Researcher: The target is an outer membrane efflux domain protein from Leptospira.

Target sequence: MEKALVESAVTKEQKTAIGNYLKAIAQQKVTRAEELRELARRSTGGKFLASSVQSQKYLKQAQALEKEAQRYQSVLGSL

Starting minibinder: MSEEELSEEERKARSKALTEIFKLLDKLAKAIVNDDPDEVVKAVEEIVDVAKENGIFKEIVRILREIARDPLASKKVRDAIERALE

Predicted structure:
């Protein structure tokens, strides 16, 4: 997806507009990942095994979002 | 050589249309983040209108479907994008 957008951009105005989109999505991915890491910390405080499993799910989701955000930020740097 | 200007005029129109579509993608990103399917439909319809008017519909549909697959998009947002593309 982000590769196709970058390949389509020719003018400075087009690159700025794509950059704004990529920044917005990358920032939201980071924000959501931070929320998931906070949820994971609260789940680790649980008294049951189920809360530990839920904590691991939150951390895995957060890690995936962080990787995607890093990929978008790398594409931004190539603009 | 003067006739090449008509092709150049078409290239400028397509470039301007692509710029408008990329600005509308920011509107779409905000709608996705806000989980607002009505605003998603509005943004997609505007993007599609510009794309069809300027002969770049196939390229833009591919991009919009990739956006619908983003994990940030809820099921209702994804469905709204796909309905607007039908």

Modeller: The structures and binding effects are all predictions, not measurements, and may be mistaken.

Researcher: Quick sanity check on the binder swaps L18R/K23R: gain, loss, or wash?

Modeller: A predicted loss. Binder L18 grazes target S8 and Q14, while K23 forms a salt bridge with target E13. With both arginines, the binder has no reliable placement. Arginine keeps the charge at 23 and adds one at 18, but neither swap can be blamed alone.

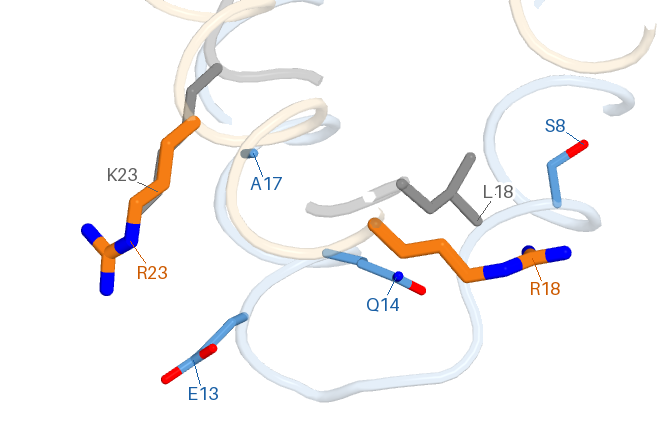
L18R/K23R beside target S8, E13, Q14 and A17, with old side chains gray, new ones orange and target residues blue. Each close-up shows one of several predicted models, with close polar atoms joined by dashes; some don't hold up in repeat predictions, and the text doesn't count them.

Researcher: By your best estimate, does R65Q strengthen, weaken or preserve binding?

Modeller: Weakens, by this estimate. R65, on the binder's third helix, has no lasting contact with the target, yet glutamine leaves the pose uncertain. The contacts don't explain this.

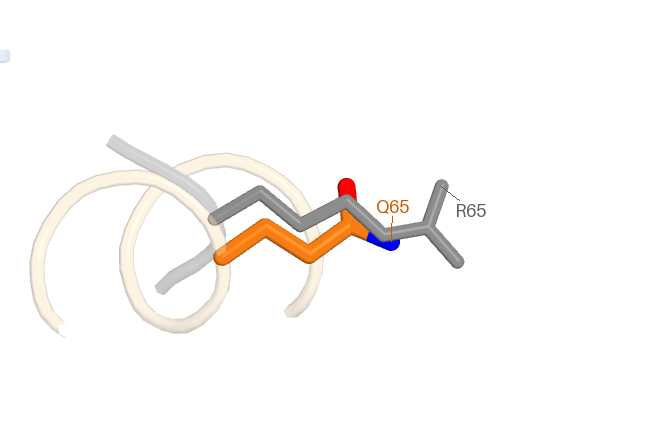
R65Q, with no target residue near enough to draw.

Researcher: What's the likely effect of K23R/E66Y?

Modeller: Likely a loss in binding. Binder K23 pairs with target E13 and E66 rests against target M1, whereas the variant finds no convincing fit. K23R again has a partner, so its own effect remains open.

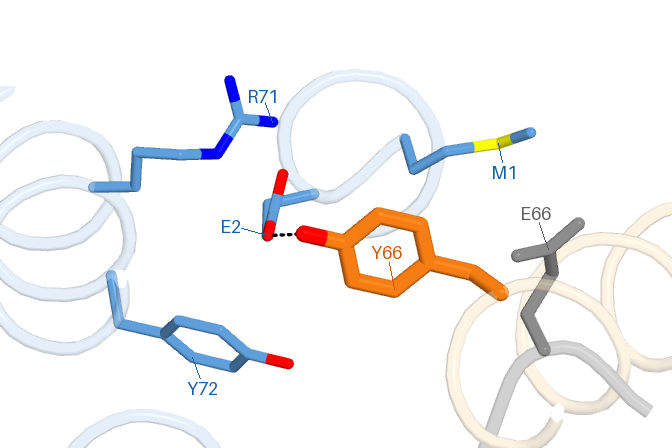
E66Y near target M1, E2, R71 and Y72.

Researcher: Is binding gained or reduced with L72A?

Modeller: Gained, in the prediction, making this the current lead. The binder's loop leucine lies against target I25, Q28, K29, R32 and L65. Alanine keeps Q28, K29 and R32 and adds a backbone hydrogen bond to Q28, while binder V33 picks up target A24. The smaller side chain may let the loop's backbone settle closer.

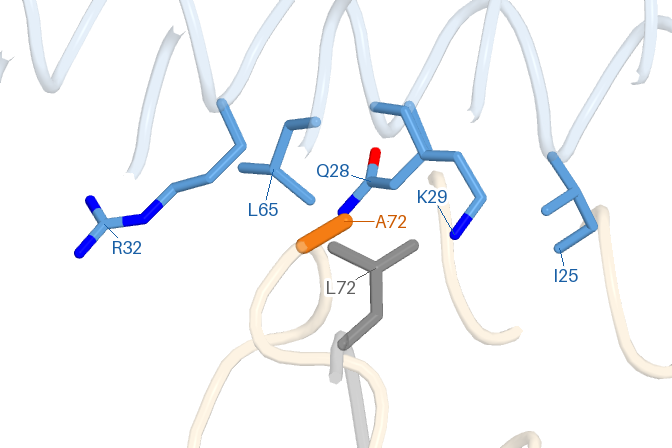
L72A among target I25, Q28, K29, R32 and L65.

Researcher: Quick check on adding D26A/I63V/A73F: gain, loss, or wash?

Modeller: A large predicted gain, and all three join L72A in the current lead. Binder A73 only brushes target Q28, but phenylalanine packs against both I25 and Q28. Binder position 26 sheds its charge and shifts from target N20 to Y21, while 63 stays against target M1. Better burial of nonpolar surface is a plausible reason, though no single swap can take the credit.

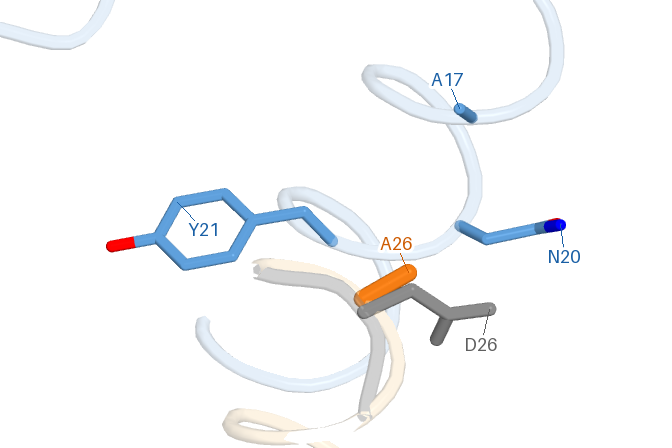
D26A beside target A17, N20 and Y21.

Researcher: Would you estimate that E59M strengthens, weakens or preserves binding?

Modeller: Preserves it, by this estimate. Neither side chain makes steady contact with the target from this spot on the third helix, which may be why little changes. The current lead keeps E59.

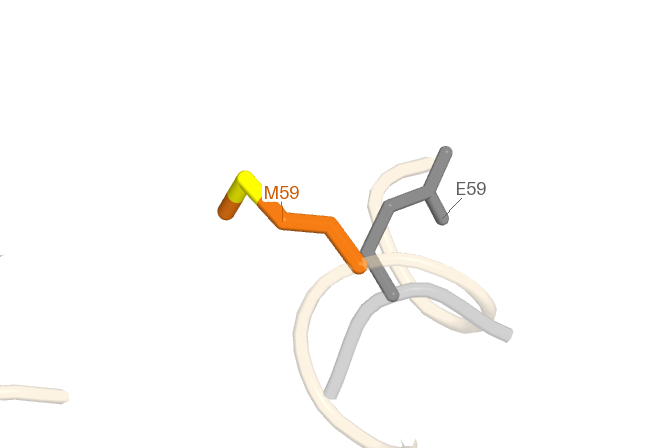
E59M, with no target residue within drawing range.

Researcher: What's the likely effect of L25K?

Modeller: Likely a large loss in binding. L25, on the binder's first helix, only lightly touches target Y21, but lysine leaves no dependable pose. Placing a charge in nonpolar surroundings may be costly even where direct contact is slight.

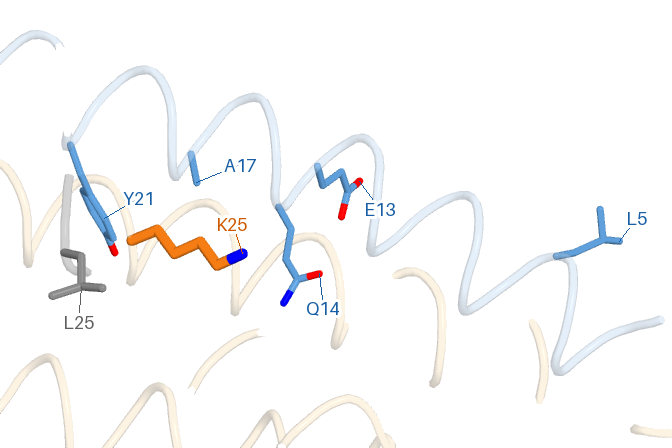
L25K near target L5, E13, Q14, A17 and Y21.

Researcher: Is binding gained or reduced with S15A/F22K/K23R?

Modeller: Sharply reduced, as modelled. Binder S15 hydrogen-bonds to target Q14, F22 nestles against target S8, A9, Q14 and I18, and K23 pairs with target E13. The variant cannot be placed reliably. Losing the serine hydroxyl or trading an aromatic ring for a charge could each hurt, but this round doesn't separate the swaps.

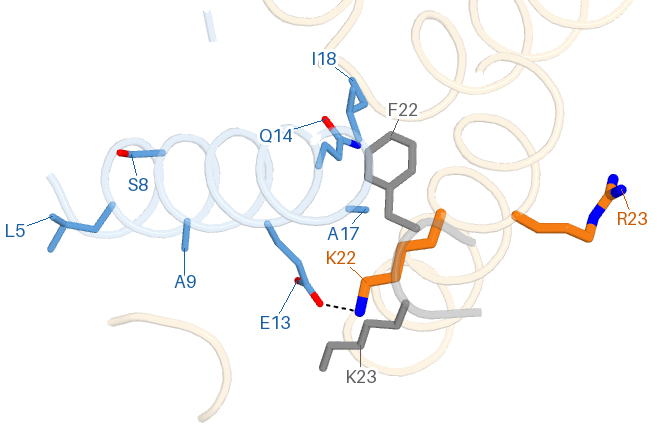
F22K/K23R with target residues including S8, A9, E13, Q14 and I18.

Researcher: Sanity check on S15D/L18K/A72H: gain, loss, or wash?

Modeller: A large predicted loss. Binder D15 keeps the backbone hydrogen bond to target Q14 but loses serine's side-chain bond. H72 keeps its backbone bond to target Q28 and its contact with R32, trading packing against Q28 and K29 for L65. Those changes may outweigh the additions: binder K18 hydrogen-bonds to the backbone of target S8 and lies against S8 and Q14, and binder R62 reaches target M1.

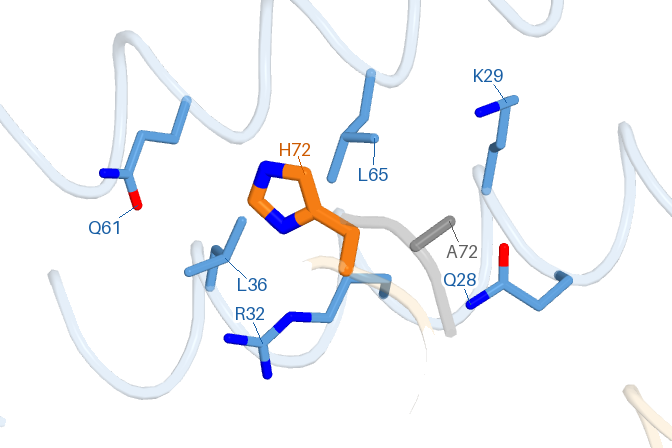
A72H with target residues including Q28, K29, R32 and L65.

Researcher: What's your best estimate for L18N/A72D: stronger, weaker or preserved binding?

Modeller: Much weaker, by this estimate. Binder L18 skims target Q14, and A72 sits against target Q28, K29 and R32. The variant has no clear pose. Aspartate might seem suited to those positive neighbours, but stripping water from it could cost more than it returns. L18N may also contribute.

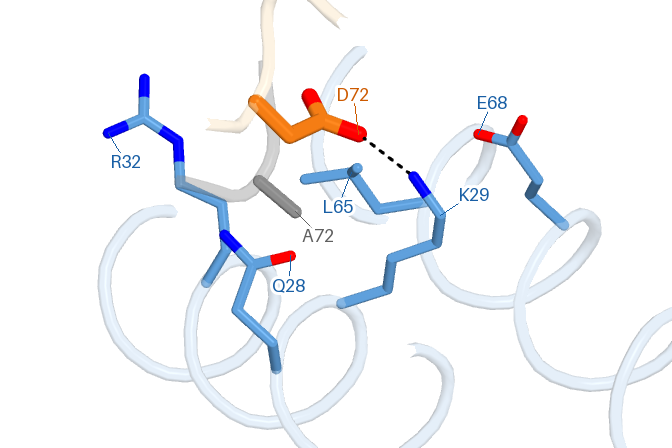
A72D beside target Q28, K29, R32, L65 and E68.

Researcher: What's the likely effect of K23N/L25V/P71L?

Modeller: Likely a large loss in binding, with no trustworthy placement. Asparagine lacks the charge for binder K23's salt bridge to target E13, valine shortens the side chain facing target Y21, and leucine replaces a loop proline that grazes target R32 and L65. Lost attraction, poorer packing or a looser loop could each matter.

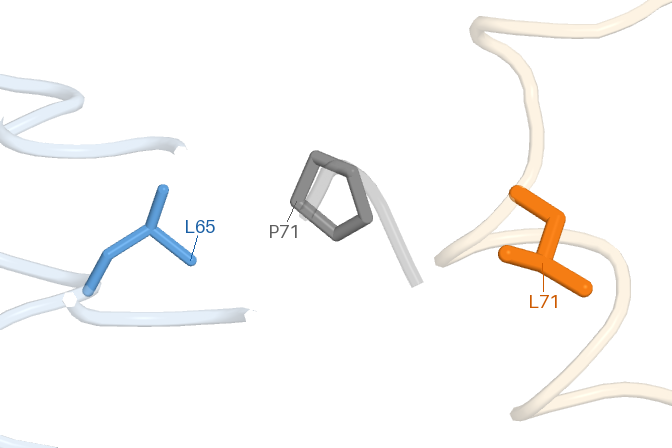
P71L near target L65, with the variant laid onto the earlier design's pose.

Researcher: Is binding gained or reduced with E66R/I67L?

Modeller: Gained, as computed, and both swaps enter the current lead. Binder position 66 still rests on target M1, while 67 leaves M1 for light contact with E2, Y21 and I25. Elsewhere, binder F22 gains target L5 and A17, and binder I60 also meets L5. The pair may help the helices seat more snugly, though their separate effects are unknown.

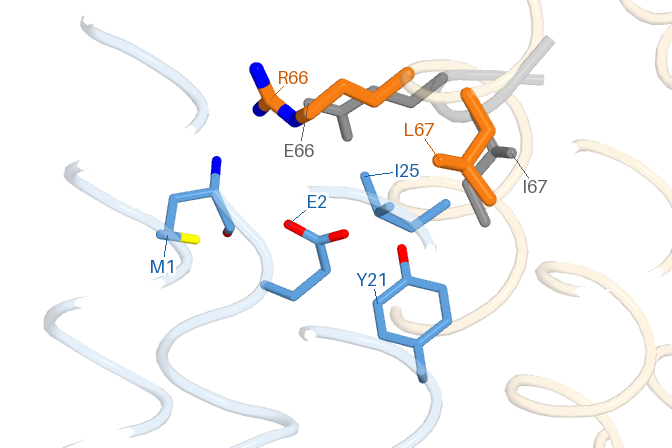
E66R/I67L beside target M1, E2, Y21 and I25.

Researcher: Quick check on F22L/F57Y/E59M: gain, loss, or wash?

Modeller: A predicted wash, so the current lead stands. Binder L22 retains target L5, Q14 and I18 but gives up A9 and A17. Binder position 57 still makes no steady contact, and 59 still skims target A4 and L5. Binder I60 loses L5, while L18 gains target Q14 and R66 hydrogen-bonds to the backbone of target M1. Leucine seems an adequate hydrophobic substitute in this company.

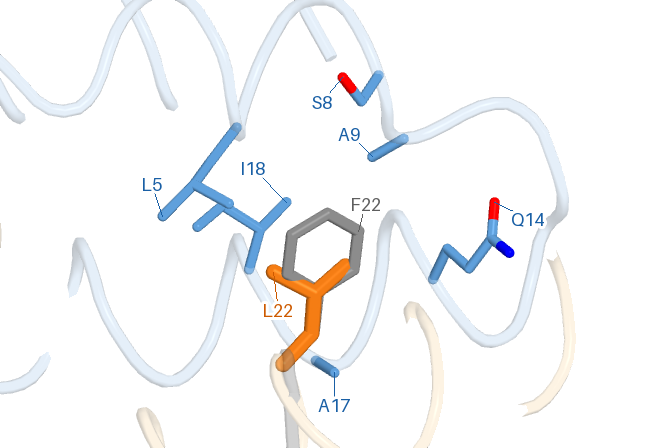
F22L among target L5, S8, A9, Q14, A17 and I18.

Researcher: Do you estimate that F22V/E59P/R66P strengthens, weakens or preserves binding?

Modeller: Weakens it greatly, by this estimate. Binder V22 no longer reaches target L5 or A9, and neither proline keeps its predecessor's contacts. Binder A26 loses target N20 and Y21, and I60 loses target L5, although binder L25 gains it. Prolines disrupt helical hydrogen bonding, so a distorted third helix may compound the smaller side chain at 22.

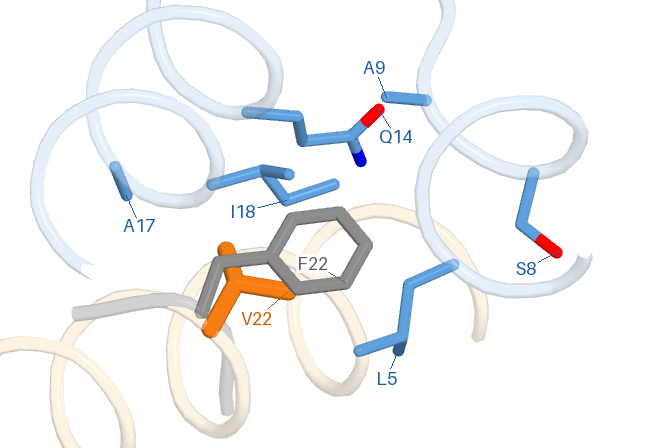
F22V among target L5, S8, A9, Q14, A17 and I18.

Researcher: What's the likely effect of L18I/F22N/A26P?

Modeller: Likely a large loss in binding. Binder L18 touches target S8, F22 covers the patch around target L5 and I18, and A26 meets target N20 and Y21. The variant has no credible pose, perhaps because asparagine is too polar for that patch and proline strains the first helix.

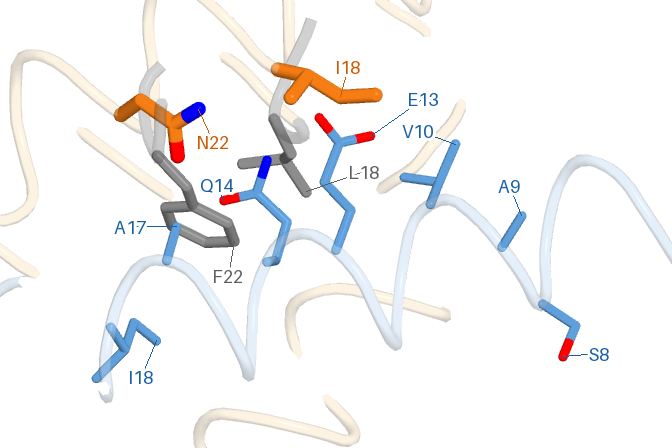
L18I/F22N with target residues including S8, A9, Q14, A17 and I18.

Researcher: Is binding gained or reduced with A29G/E59M?

Modeller: Neither; predicted binding is about unchanged, and the swaps are not kept. Glycine gives up binder A29's packing against target Y21 and I25 and merely brushes A24. Binder A26 and I60 also lose target Y21 and L5, respectively. New contacts may compensate: binder M59 and V63 meet target L5, V33 meets target Q27, and R66 forms a salt bridge with target E2.

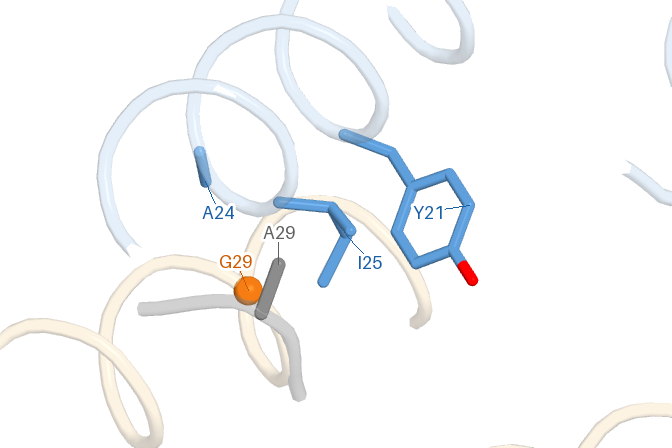
A29G beside target Y21, A24 and I25.

Researcher: Which design comes out best overall?

Modeller: The one carrying D26A/I63V/E66R/I67L/L72A/A73F. It is predicted to bind far better than the start, with a confidently modelled interface.

Final sequence: MSEEELSEEERKARSKALTEIFKLLAKLAKAIVNDDPDEVVKAVEEIVDVAKENGIFKEIVRVLRRLARDPAFSKKVRDAIERALE

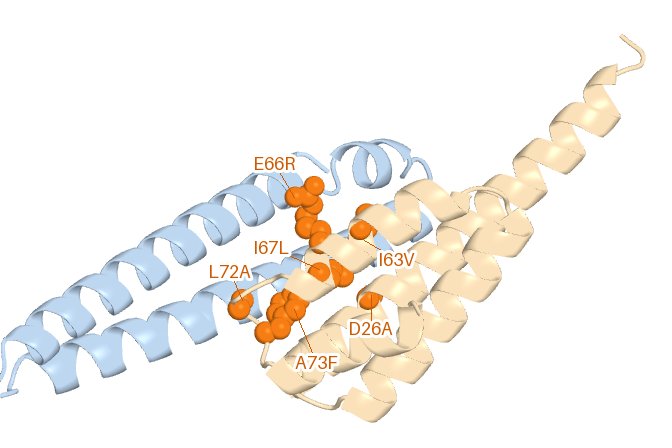
The final complex, with the target pale blue, the binder pale orange and side chains that differ from the start as orange spheres.

Researcher: What does this target want from a binder?

Modeller: The predictions favor a nonpolar face on the binder's first helix. That means a sizeable hydrophobic residue at 22 against target L5, A17 and I18, leucine at 25 against target Y21, and compact side chains at 26, 29 and 33 along target N20 to I25. Polar contacts flank that face: binder S15 and T19 hydrogen-bond to target Q14, and K23 pairs with target E13.

In the binder's loop, they favor alanine at 72, with its backbone bonded to target Q28, while D70 pairs with target K29. Binder F73 covers target I25 and Q28, and the third helix's I60, V63 and R66 meet target L5, E2 and M1. Of the retained swaps, only L72A is supported on its own.

They disfavor lysine at binder position 25 and, for unclear reasons, glutamine at 65. With less certainty, because the swaps come in groups, they also argue against polar residues at 22, histidine or aspartate at 72, replacing S15, L18 or K23, and prolines within the helices.